# Interface swaps in an antibody Fv against a DUF4177 protein

The target is a DUF4177 domain-containing protein from Cystobacterineae: MAPRRFEYRLVQSQEGRVTFVNGHWAGRVPIEEASRSTKPFESCLSVVDWLQTEGQQGWELVSATVEAAGGQNLTRLYLKRELG

The starting binder is an antibody Fv: VH: QITLKESGPTLVKPTQTLTLTCTFSGFSRSTKRVIDSWIRQPPGKALEWLASIMGFGIKFYNPSLKSRLTVTKDTSKNQVVLTMTNMDPVDTATYYCARLTDTNELYWGQGTLVTVSS VL: DIQMTQSPSSLSTSVGDRVTITCRASQDISNDLAWYQQKPGKAPKLLIYDATTLFSGVASRFSGSGSGTDFTFTISSLQPEDVATYFCQQDYYFPLTFGQGTKLEIK

Predicted starting complex, target first:
Amino acid sequence: MAPRRFEYRLVQSQEGRVTFVNGHWAGRVPIEEASRSTKPFESCLSVVDWLQTEGQQGWELVSATVEAAGGQNLTRLYLKRELG
Amino acid sequence: QITLKESGPTLVKPTQTLTLTCTFSGFSRSTKRVIDSWIRQPPGKALEWLASIMGFGIKFYNPSLKSRLTVTKDTSKNQVVLTMTNMDPVDTATYYCARLTDTNELYWGQGTLVTVSS
Amino acid sequence: DIQMTQSPSSLSTSVGDRVTITCRASQDISNDLAWYQQKPGKAPKLLIYDATTLFSGVASRFSGSGSGTDFTFTISSLQPEDVATYFCQQDYYFPLTFGQGTKLEIK
């Protein structure tokens, strides 16, 4: 029997919004426009909506960590999905 | 209910470096994002934005002054610091700090006049 | 960079008159525009944010309208205490930019 195999994602959220997935920008507007904006995360999905969507695709939340920096919370989410 | 106060020298000689500190006090309900900015106003002239700092150390500078400006934030002291190098008499202005909250409310300090003269 | 062009640069009118000041952005800034009042020697006072929203404690005679690139500030009935310089500011993109101001006087 072949061993069970998994793939993983590291997800970053800021201000309750998913900003990066495996280091790739997750907002609906290009990162170049977001980087000039006074509301850079407005085009990002909420963490709850993002988890619901990805859960339908087989992703399971494994762990979350929270870091406080500059009066704001940076959250990292670690997800896995079984490979076929 | 946030109070902002600028502090630093009121007289600076040409070529010297200006360091201004904005101290925040009072109560804020914001739990998401603030943008802290430095803005100046030469006597009788329009306001000019200098620099901003927001969460996670993200900083923005006026492009025409970028080589002369540094903004930093010390959350343990509730302070934002502006440093401006190579001061010139044309930099004489009232310097303000301001905070934009995530509810789009903007709070200003009372301002401090900095005179650059021999 | 977003340039803010304000008109008129000065205005002299009578108590009780309606005052209108306009601000034009060089590109679409949605509704991310603020209006300020500034009296000599004082810090700017926020009157209106998000183009139309009156800031807490500000008199109801002040109003704002517009979106996109063309914005209007109105005082419905000028009062003596409204003598000041008024200016707009966009907070859509960095760098943050201000209009040059409109000096309002009473005849």
């Amino acid at each position: 029997m072949a061993p069970r195999r998994f793939e993983y994602r590291l997800v970053q959220s800021q201000e309750g919004r998913v900003t990066f997935v495996n280091g790739h920008w997750a907002g609906r507007v290009p990162i170049e426009e977001a980087s000039r904006s006074t509301k850079p995360f407005e085009s990002c999905l909420s963490v709850v909506d993002w988890l619901q969507t990805e859960g339908q695709q087989g992703w399971e939340l494994v762990s979350a960590t929270v870091e406080a920096a500059g009066g704001q919370n940076l959250t990292r989410l670690y997800l896995k999905r079984e490979l076929g | 209910q946030i109070t902002l106060k600028e502090s630093g020298p009121t007289l600076v000689k040409p070529t010297q470096t200006l360091t201004l500190t904005c101290t925040f006090s009072g109560f804020s309900r914001s739990t998401k994002r603030v943008i802290d900015s430095w803005i100046r106003q030469p006597p009788g002239k329009a306001l000019e934005w200098l620099a901003s700092i927001m969460g996670f150390g993200i900083k923005f500078y006026n492009p025409s002054l970028k080589s002369r400006l540094t903004v930093t934030k010390d959350t343990s002291k509730n302070q934002v610091v502006l440093t401006m190098t190579n001061m010139d008499p044309v930099d004489t202005a009232t310097y303000y700090c301001a905070r934009l909250t995530d509810t789009n409310e903007l709070y200003w300090g009372q301002g401090t006049l900095v005179t650059v003269s021999s | 960079d977003i340039q803010m062009t304000q008109s008129p640069s000065s205005l002299s009118t009578s108590v009780g008159d309606r005052v209108t000041i306009t601000c034009r952005a060089s590109q679409d800034i949605s509704n991310d525009l603020a209006w300020y009042q500034q009296k000599p020697g004082k810090a700017p006072k926020l009157l209106i944010y998000d183009a139309t929203t009156l800031f807490s404690g500000v008199a109801s005679r002040f109003s704002g309208s517009g979106s996109g690139t063309d914005f209007t500030f109105t005082i419905s009935s000028l009062q003596p205490e409204d003598v000041a310089t008024y200016f707009c500011q966009q907070d859509y993109y960095f760098p943050l930019t201000f209009g040059q101001g409109t000096k309002l006087e009473i005849k």

Binder residues carry H: for the heavy chain or L: for the light chain, and are numbered sequentially along each chain rather than by an antibody scheme. Residues without a prefix belong to the target. All structures and outcomes here are computed, not measured.

The site centres on a target segment running from Arg36, in a helix, through a loop to Pro40. CDR-L3 lies along it, making backbone hydrogen bonds to Arg36 and Thr38, while L:Asp32 pairs with Lys39. From the heavy chain, H:Ile35 rests on Thr38, H:Met54 on Pro40 and H:Arg33 on Glu15. H:Phe56 covers a neighbouring patch of strand residues, where H:Lys32 makes a backbone hydrogen bond to Gln72.

## H: arginine 33 to serine

H:Arg33, in CDR-H1, lies against Glu15, forms a salt bridge with it and hydrogen-bonds to the Thr38 backbone. With serine, the design ranks worse than the start. Its pose is uncertain, but serine is probably too short to reach Glu15.

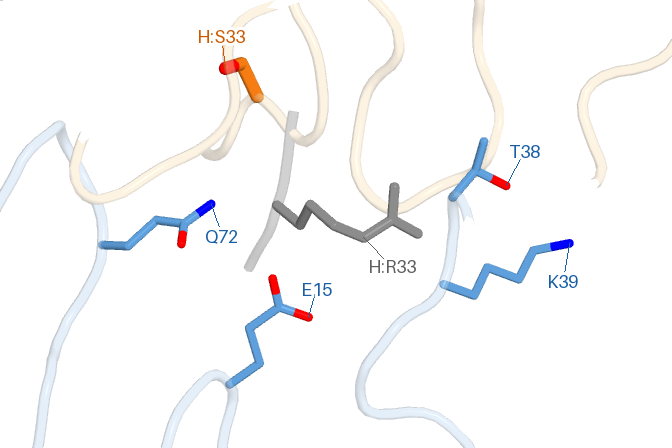
H: arginine 33 (gray) to serine (orange), overlaid on the earlier pose, with target Glu15, Thr38, Lys39 and Gln72 in blue. Only one of the repeated predictions is pictured each time, with dashes for its possible hydrogen bonds; the text follows the consensus of the predictions, so the two can differ.

## H: arginine 33 to tyrosine

An aromatic ring replaces the same arginine between Glu15 and Thr38. Computed binding goes down. No reliable pose emerges, though a rigid ring may fit poorly where a flexible chain lay.

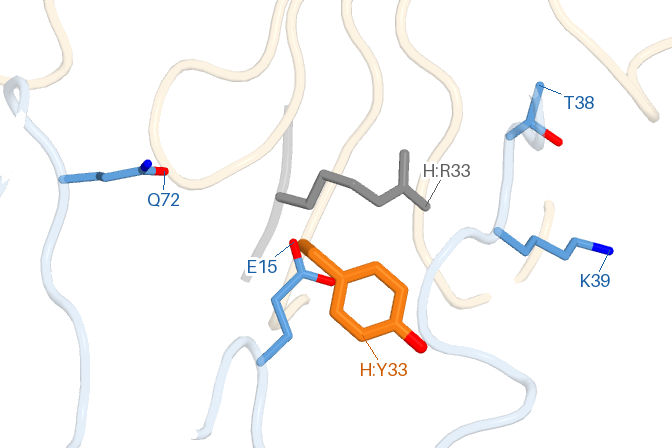
H: arginine 33 to tyrosine, near Glu15, Thr38, Lys39 and Gln72.

## H: methionine 54 to valine

H:Met54, in CDR-H2, sits against Pro40. The valine design is a poorer predicted binder than the start. Its contacts are unresolved, but a short, branched side chain may not reach the proline ring.

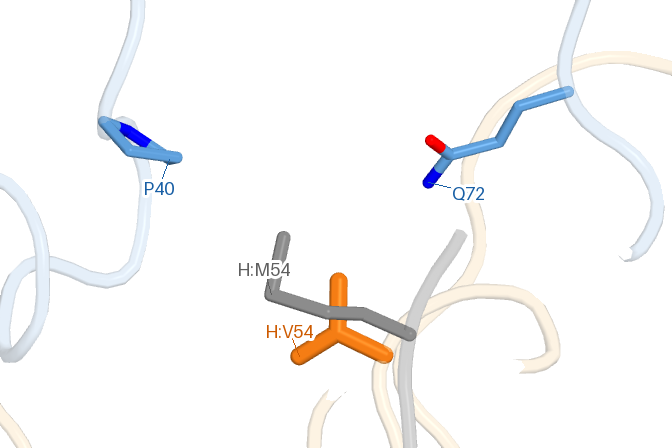
H: methionine 54 to valine, with Pro40 and Gln72.

## H: methionine 54 to tyrosine

This swap offers Pro40 a larger, aromatic partner. It is predicted to diminish binding, and gives no dependable pose. Together with valine, it suggests that methionine's slim, adaptable shape matters here.

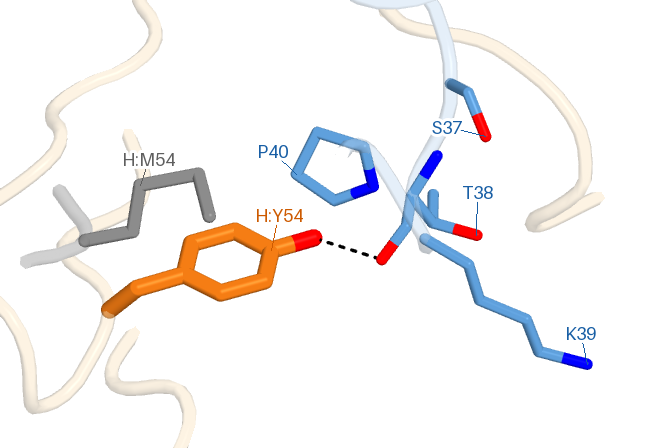
H: methionine 54 to tyrosine, beside Ser37, Thr38, Lys39 and Pro40.

## L: tyrosine 93 to alanine

L:Tyr93, in CDR-L3, leans on Arg36 and Ser37. Trimmed to alanine, the design is predicted to bind worse. The pose is unsettled, but a methyl group would presumably cover little of either residue.

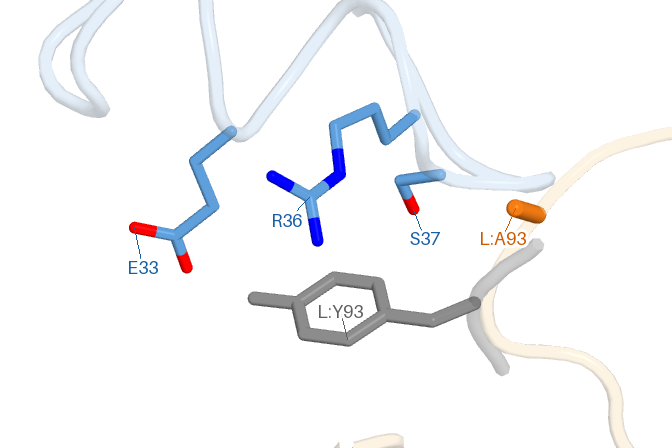
L: tyrosine 93 to alanine, with Glu33, Arg36 and Ser37.

## H: glycine 55 to tyrosine

H:Gly55, in CDR-H2, only grazes Gln72. Tyrosine ranks about level with the start and is not kept. The ring finds a contact with Glu15, so an added contact need not bring a predicted gain.

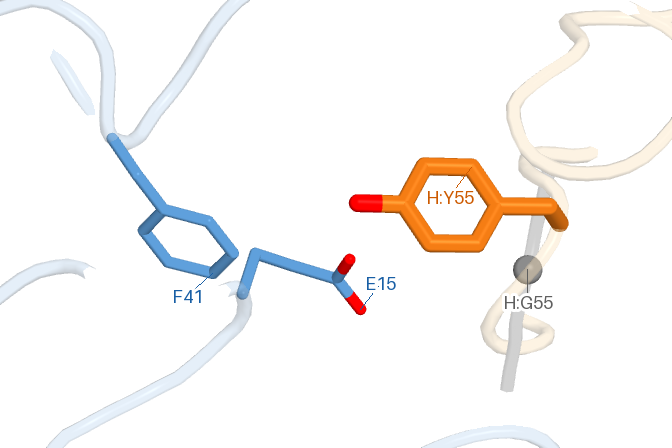
H: glycine 55 to tyrosine, with the old binder overlaid on the new pose near Glu15 and Phe41.

## H: phenylalanine 60 to glycine and L: phenylalanine 94 to proline

H:Phe60, in CDR-H2, brushes Ser35. L:Phe94 rests on Ser37 and Thr38 and shares a main-chain hydrogen bond with Arg36. The double swap ranks worse, with no trustworthy pose. Proline lacks an amide hydrogen and could disrupt the backbone pairing, while glycine could loosen CDR-H2, but the effects cannot be separated.

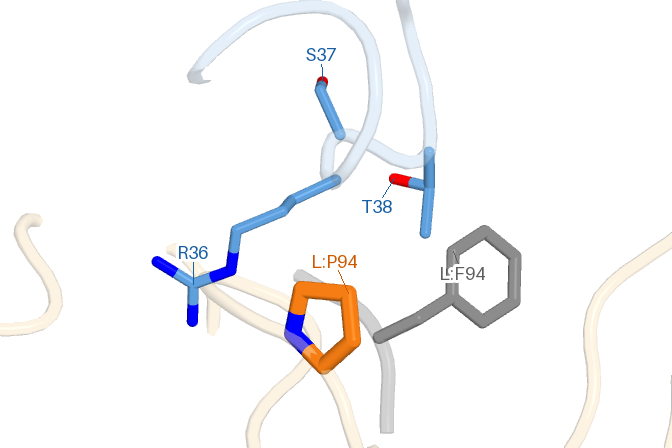
L: phenylalanine 94 to proline, overlaid on the earlier pose by Arg36, Ser37 and Thr38.

## L: tyrosine 93 to threonine and L: phenylalanine 94 to glutamine

These adjacent rings together cover Arg36, Ser37 and Thr38. With both replaced by polar side chains, computed binding goes down sharply. The new contacts are unknown, and lost packing along the segment is a plausible cause that cannot be assigned to either swap alone.

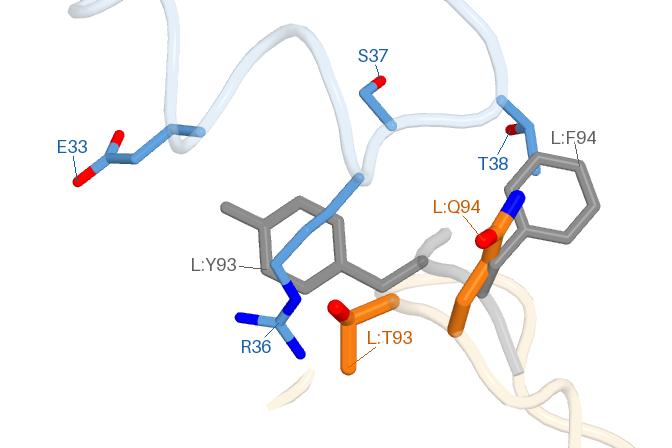
L: tyrosine 93 to threonine and L: phenylalanine 94 to glutamine, overlaid on the earlier pose with Glu33, Arg36, Ser37 and Thr38.

## L: tyrosine 93 to aspartate

Here the ring on Arg36 and Ser37 gives way to a short acid. The design is a far poorer predicted binder than the start and cannot be placed reliably. Aspartate offers little packing surface and is costly to strip of water, and nearby Glu33 may repel it.

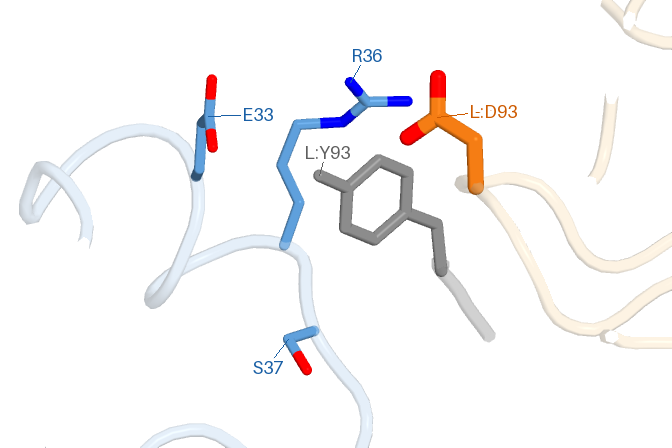
L: tyrosine 93 to aspartate, overlaid on the earlier pose with Glu33, Arg36 and Ser37.

## L: aspartate 32 to histidine

L:Asp32, in CDR-L1, forms a salt bridge with Lys39. Histidine is predicted to diminish binding. The geometry is uncertain, but the lysine probably loses its countercharge.

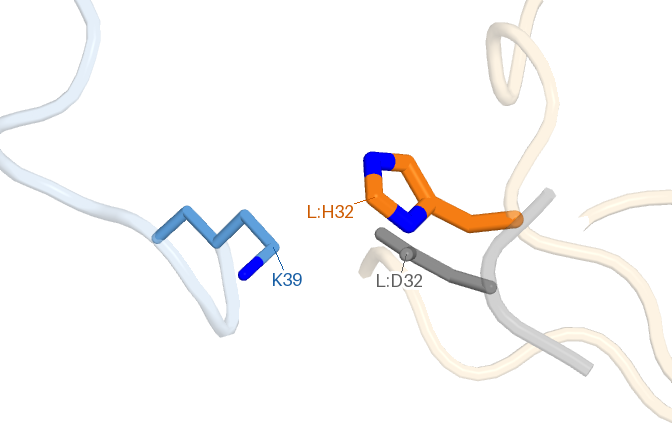
L: aspartate 32 to histidine, beside Lys39.

## H: arginine 33 to asparagine

A neutral amide replaces the arginine that engages Glu15 and Thr38. Computed binding is about unchanged, and arginine stays. H:Asn33 still lies against Glu15 without the salt bridge or the Thr38 hydrogen bond, which suggests that fit matters more than charge here.

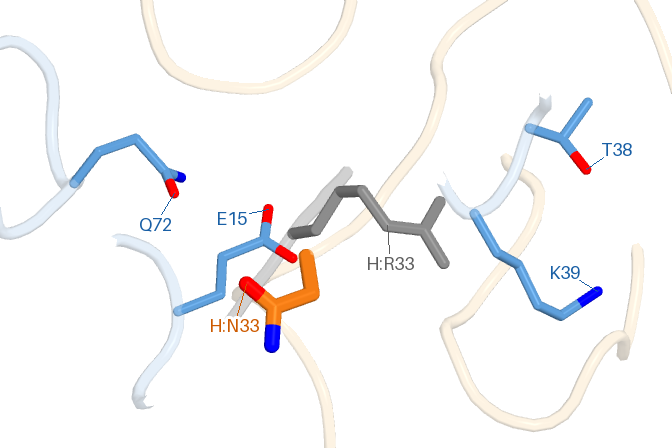
H: arginine 33 to asparagine, near Glu15, Thr38, Lys39 and Gln72.

## H: phenylalanine 60 to leucine

H:Phe60 has only marginal contact with Ser35. Leucine ranks about the same and is not carried forward. It skims Ser35 too, while H:Phe56 picks up Ala69, so the ring at H:60 appears dispensable.

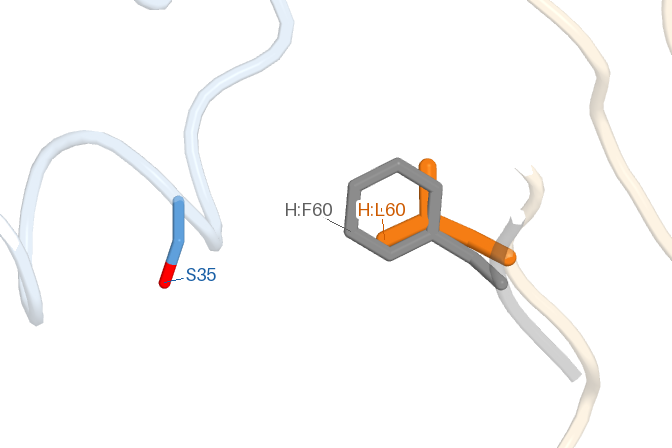
H: phenylalanine 60 to leucine, beside Ser35.

## L: tyrosine 93 to histidine

A smaller ring takes tyrosine's place on Arg36 and Ser37. Predicted binding holds steady, leaving the start as the best design so far. Histidine keeps both contacts and adds Glu33, apparently supplying surface that alanine lacks.

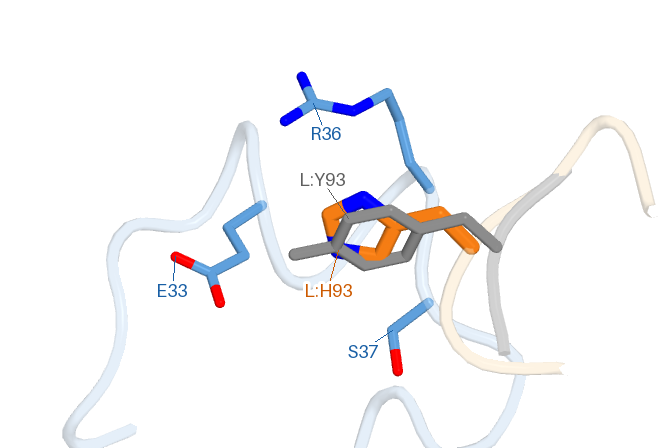
L: tyrosine 93 to histidine, with Glu33, Arg36 and Ser37.

## H: phenylalanine 56 to glutamine and L: phenylalanine 94 to aspartate

H:Phe56 covers Gln14, Gln72, Asn73 and Leu74, while L:Phe94 covers Ser37 and Thr38. This design is predicted to bind far worse, and has no clear pose. It probably gives up hydrophobic packing on both parts of the site, though each swap's share is unknown.

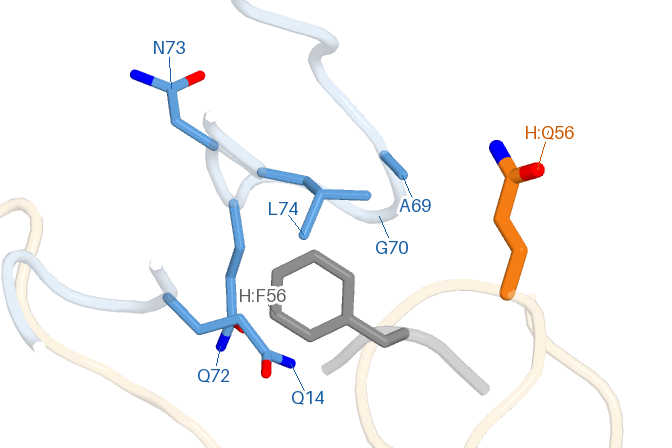
H: phenylalanine 56 to glutamine, overlaid on the earlier pose among Gln14, Ala69, Gln72, Asn73 and Leu74.

## H: glycine 57 to aspartate

H:Gly57, in CDR-H2, makes no consistent contact with the target. With aspartate, computed binding goes up, and this becomes the best design so far. The new residue has no lasting contact either, and H:Phe56 loses its packing against Gln72, so the contacts do not explain the gain. Replacing a flexible glycine may steady the loop.

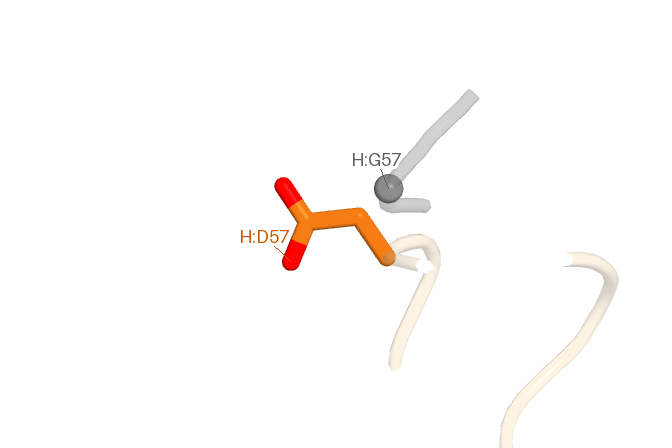
H: glycine 57 to aspartate, with no target residue near enough to draw.

## L: tyrosine 93 to leucine

With H:Asp57 in place, leucine replaces the ring on Arg36 and Ser37. It ranks level with the best design so far and is not kept. Leucine holds both contacts, suggesting that bulk can serve without aromaticity. Next door, L:Tyr92 gains a hydrogen bond to Glu33 and loses one to Thr38.

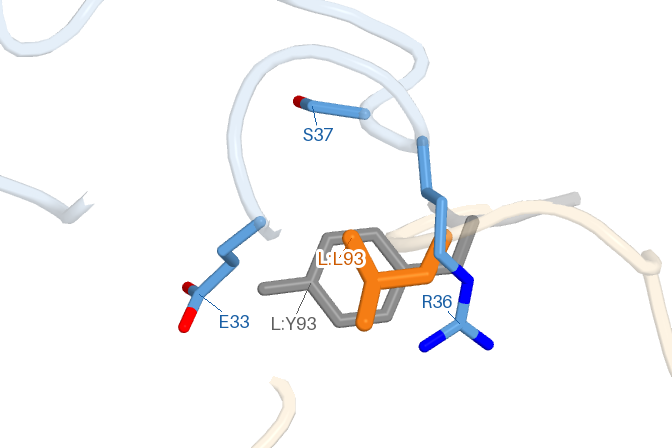
L: tyrosine 93 to leucine, with Glu33, Arg36 and Ser37.

## L: aspartate 91 to leucine and L: tyrosine 93 to phenylalanine

L:Asp91 makes a backbone hydrogen bond to Thr38, and L:Tyr93 lies on Arg36 and Ser37. The pair is predicted to boost binding over the H:Asp57 design, and both swaps are carried forward. L:Leu91 keeps the backbone bond, while L:Phe93 retains tyrosine's contacts and adds Glu33. A less polar CDR-L3 may be easier to bury, but neither swap is tested alone.

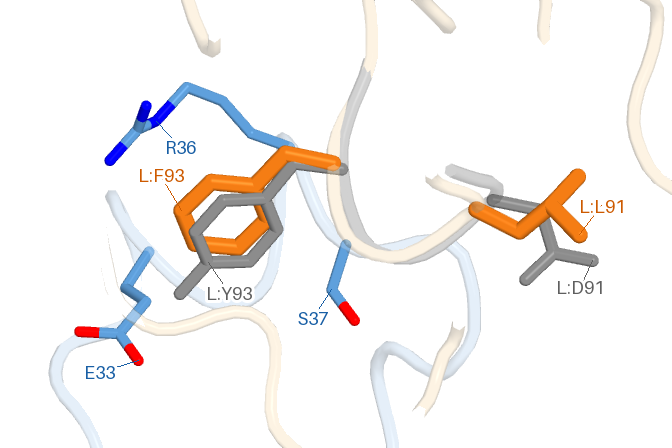
L: aspartate 91 to leucine and L: tyrosine 93 to phenylalanine, with Glu33, Arg36 and Ser37.

## H: phenylalanine 60 to histidine

H:Phe60 just reaches Ser35. With histidine, the design ranks better than the best design so far, and the swap is kept. The contact remains marginal and does not account for the result. A more polar ring may suit this edge of the interface.

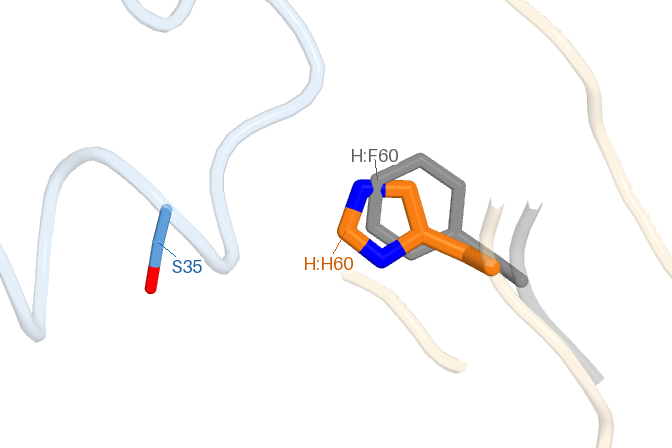
H: phenylalanine 60 to histidine, beside Ser35.

## The combined swaps

The best design overall carries H:Asp57, H:His60, L:Leu91 and L:Phe93. It ranks far better than the start, and its interface is modelled with confidence.

Its sequence is: VH: QITLKESGPTLVKPTQTLTLTCTFSGFSRSTKRVIDSWIRQPPGKALEWLASIMGFDIKHYNPSLKSRLTVTKDTSKNQVVLTMTNMDPVDTATYYCARLTDTNELYWGQGTLVTVSS VL: DIQMTQSPSSLSTSVGDRVTITCRASQDISNDLAWYQQKPGKAPKLLIYDATTLFSGVASRFSGSGSGTDFTFTISSLQPEDVATYFCQQLYFFPLTFGQGTKLEIK

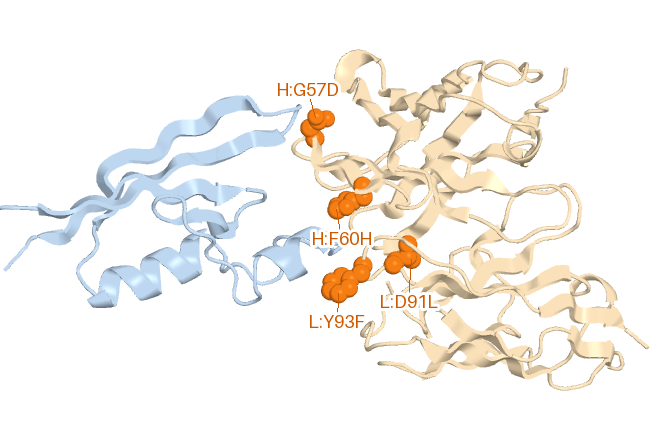
The final complex, with the target pale blue, the binder pale orange and side chains that differ from the start as orange spheres.

## What the predictions favor

Along Arg36 to Thr38, the predictions favor a CDR-L3 that makes backbone hydrogen bonds from L:91, L:92 and L:94 and carries bulky, largely nonpolar side chains. L:93 accepts a ring or leucine, but alanine and especially aspartate fare poorly. L:Phe94 is worth retaining, as is H:Phe56, which finally covers Gln14, Phe41, Ala69, Gln72, Asn73 and Leu74, although both are only replaced in double swaps.

Around this core, the preferred partners are an acid at L:32 for Lys39, methionine at H:54 for Pro40, and arginine or asparagine at H:33 for Glu15. H:Lys32 and H:Ile35 keep their contacts but are never varied. Aspartate at H:57 and histidine at H:60 raise predicted binding with little or no direct contact, so peripheral positions deserve attention too.

The swaps to avoid are serine or tyrosine at H:33, valine or tyrosine at H:54, histidine at L:32, and combinations that strip the rings from H:56 or L:94.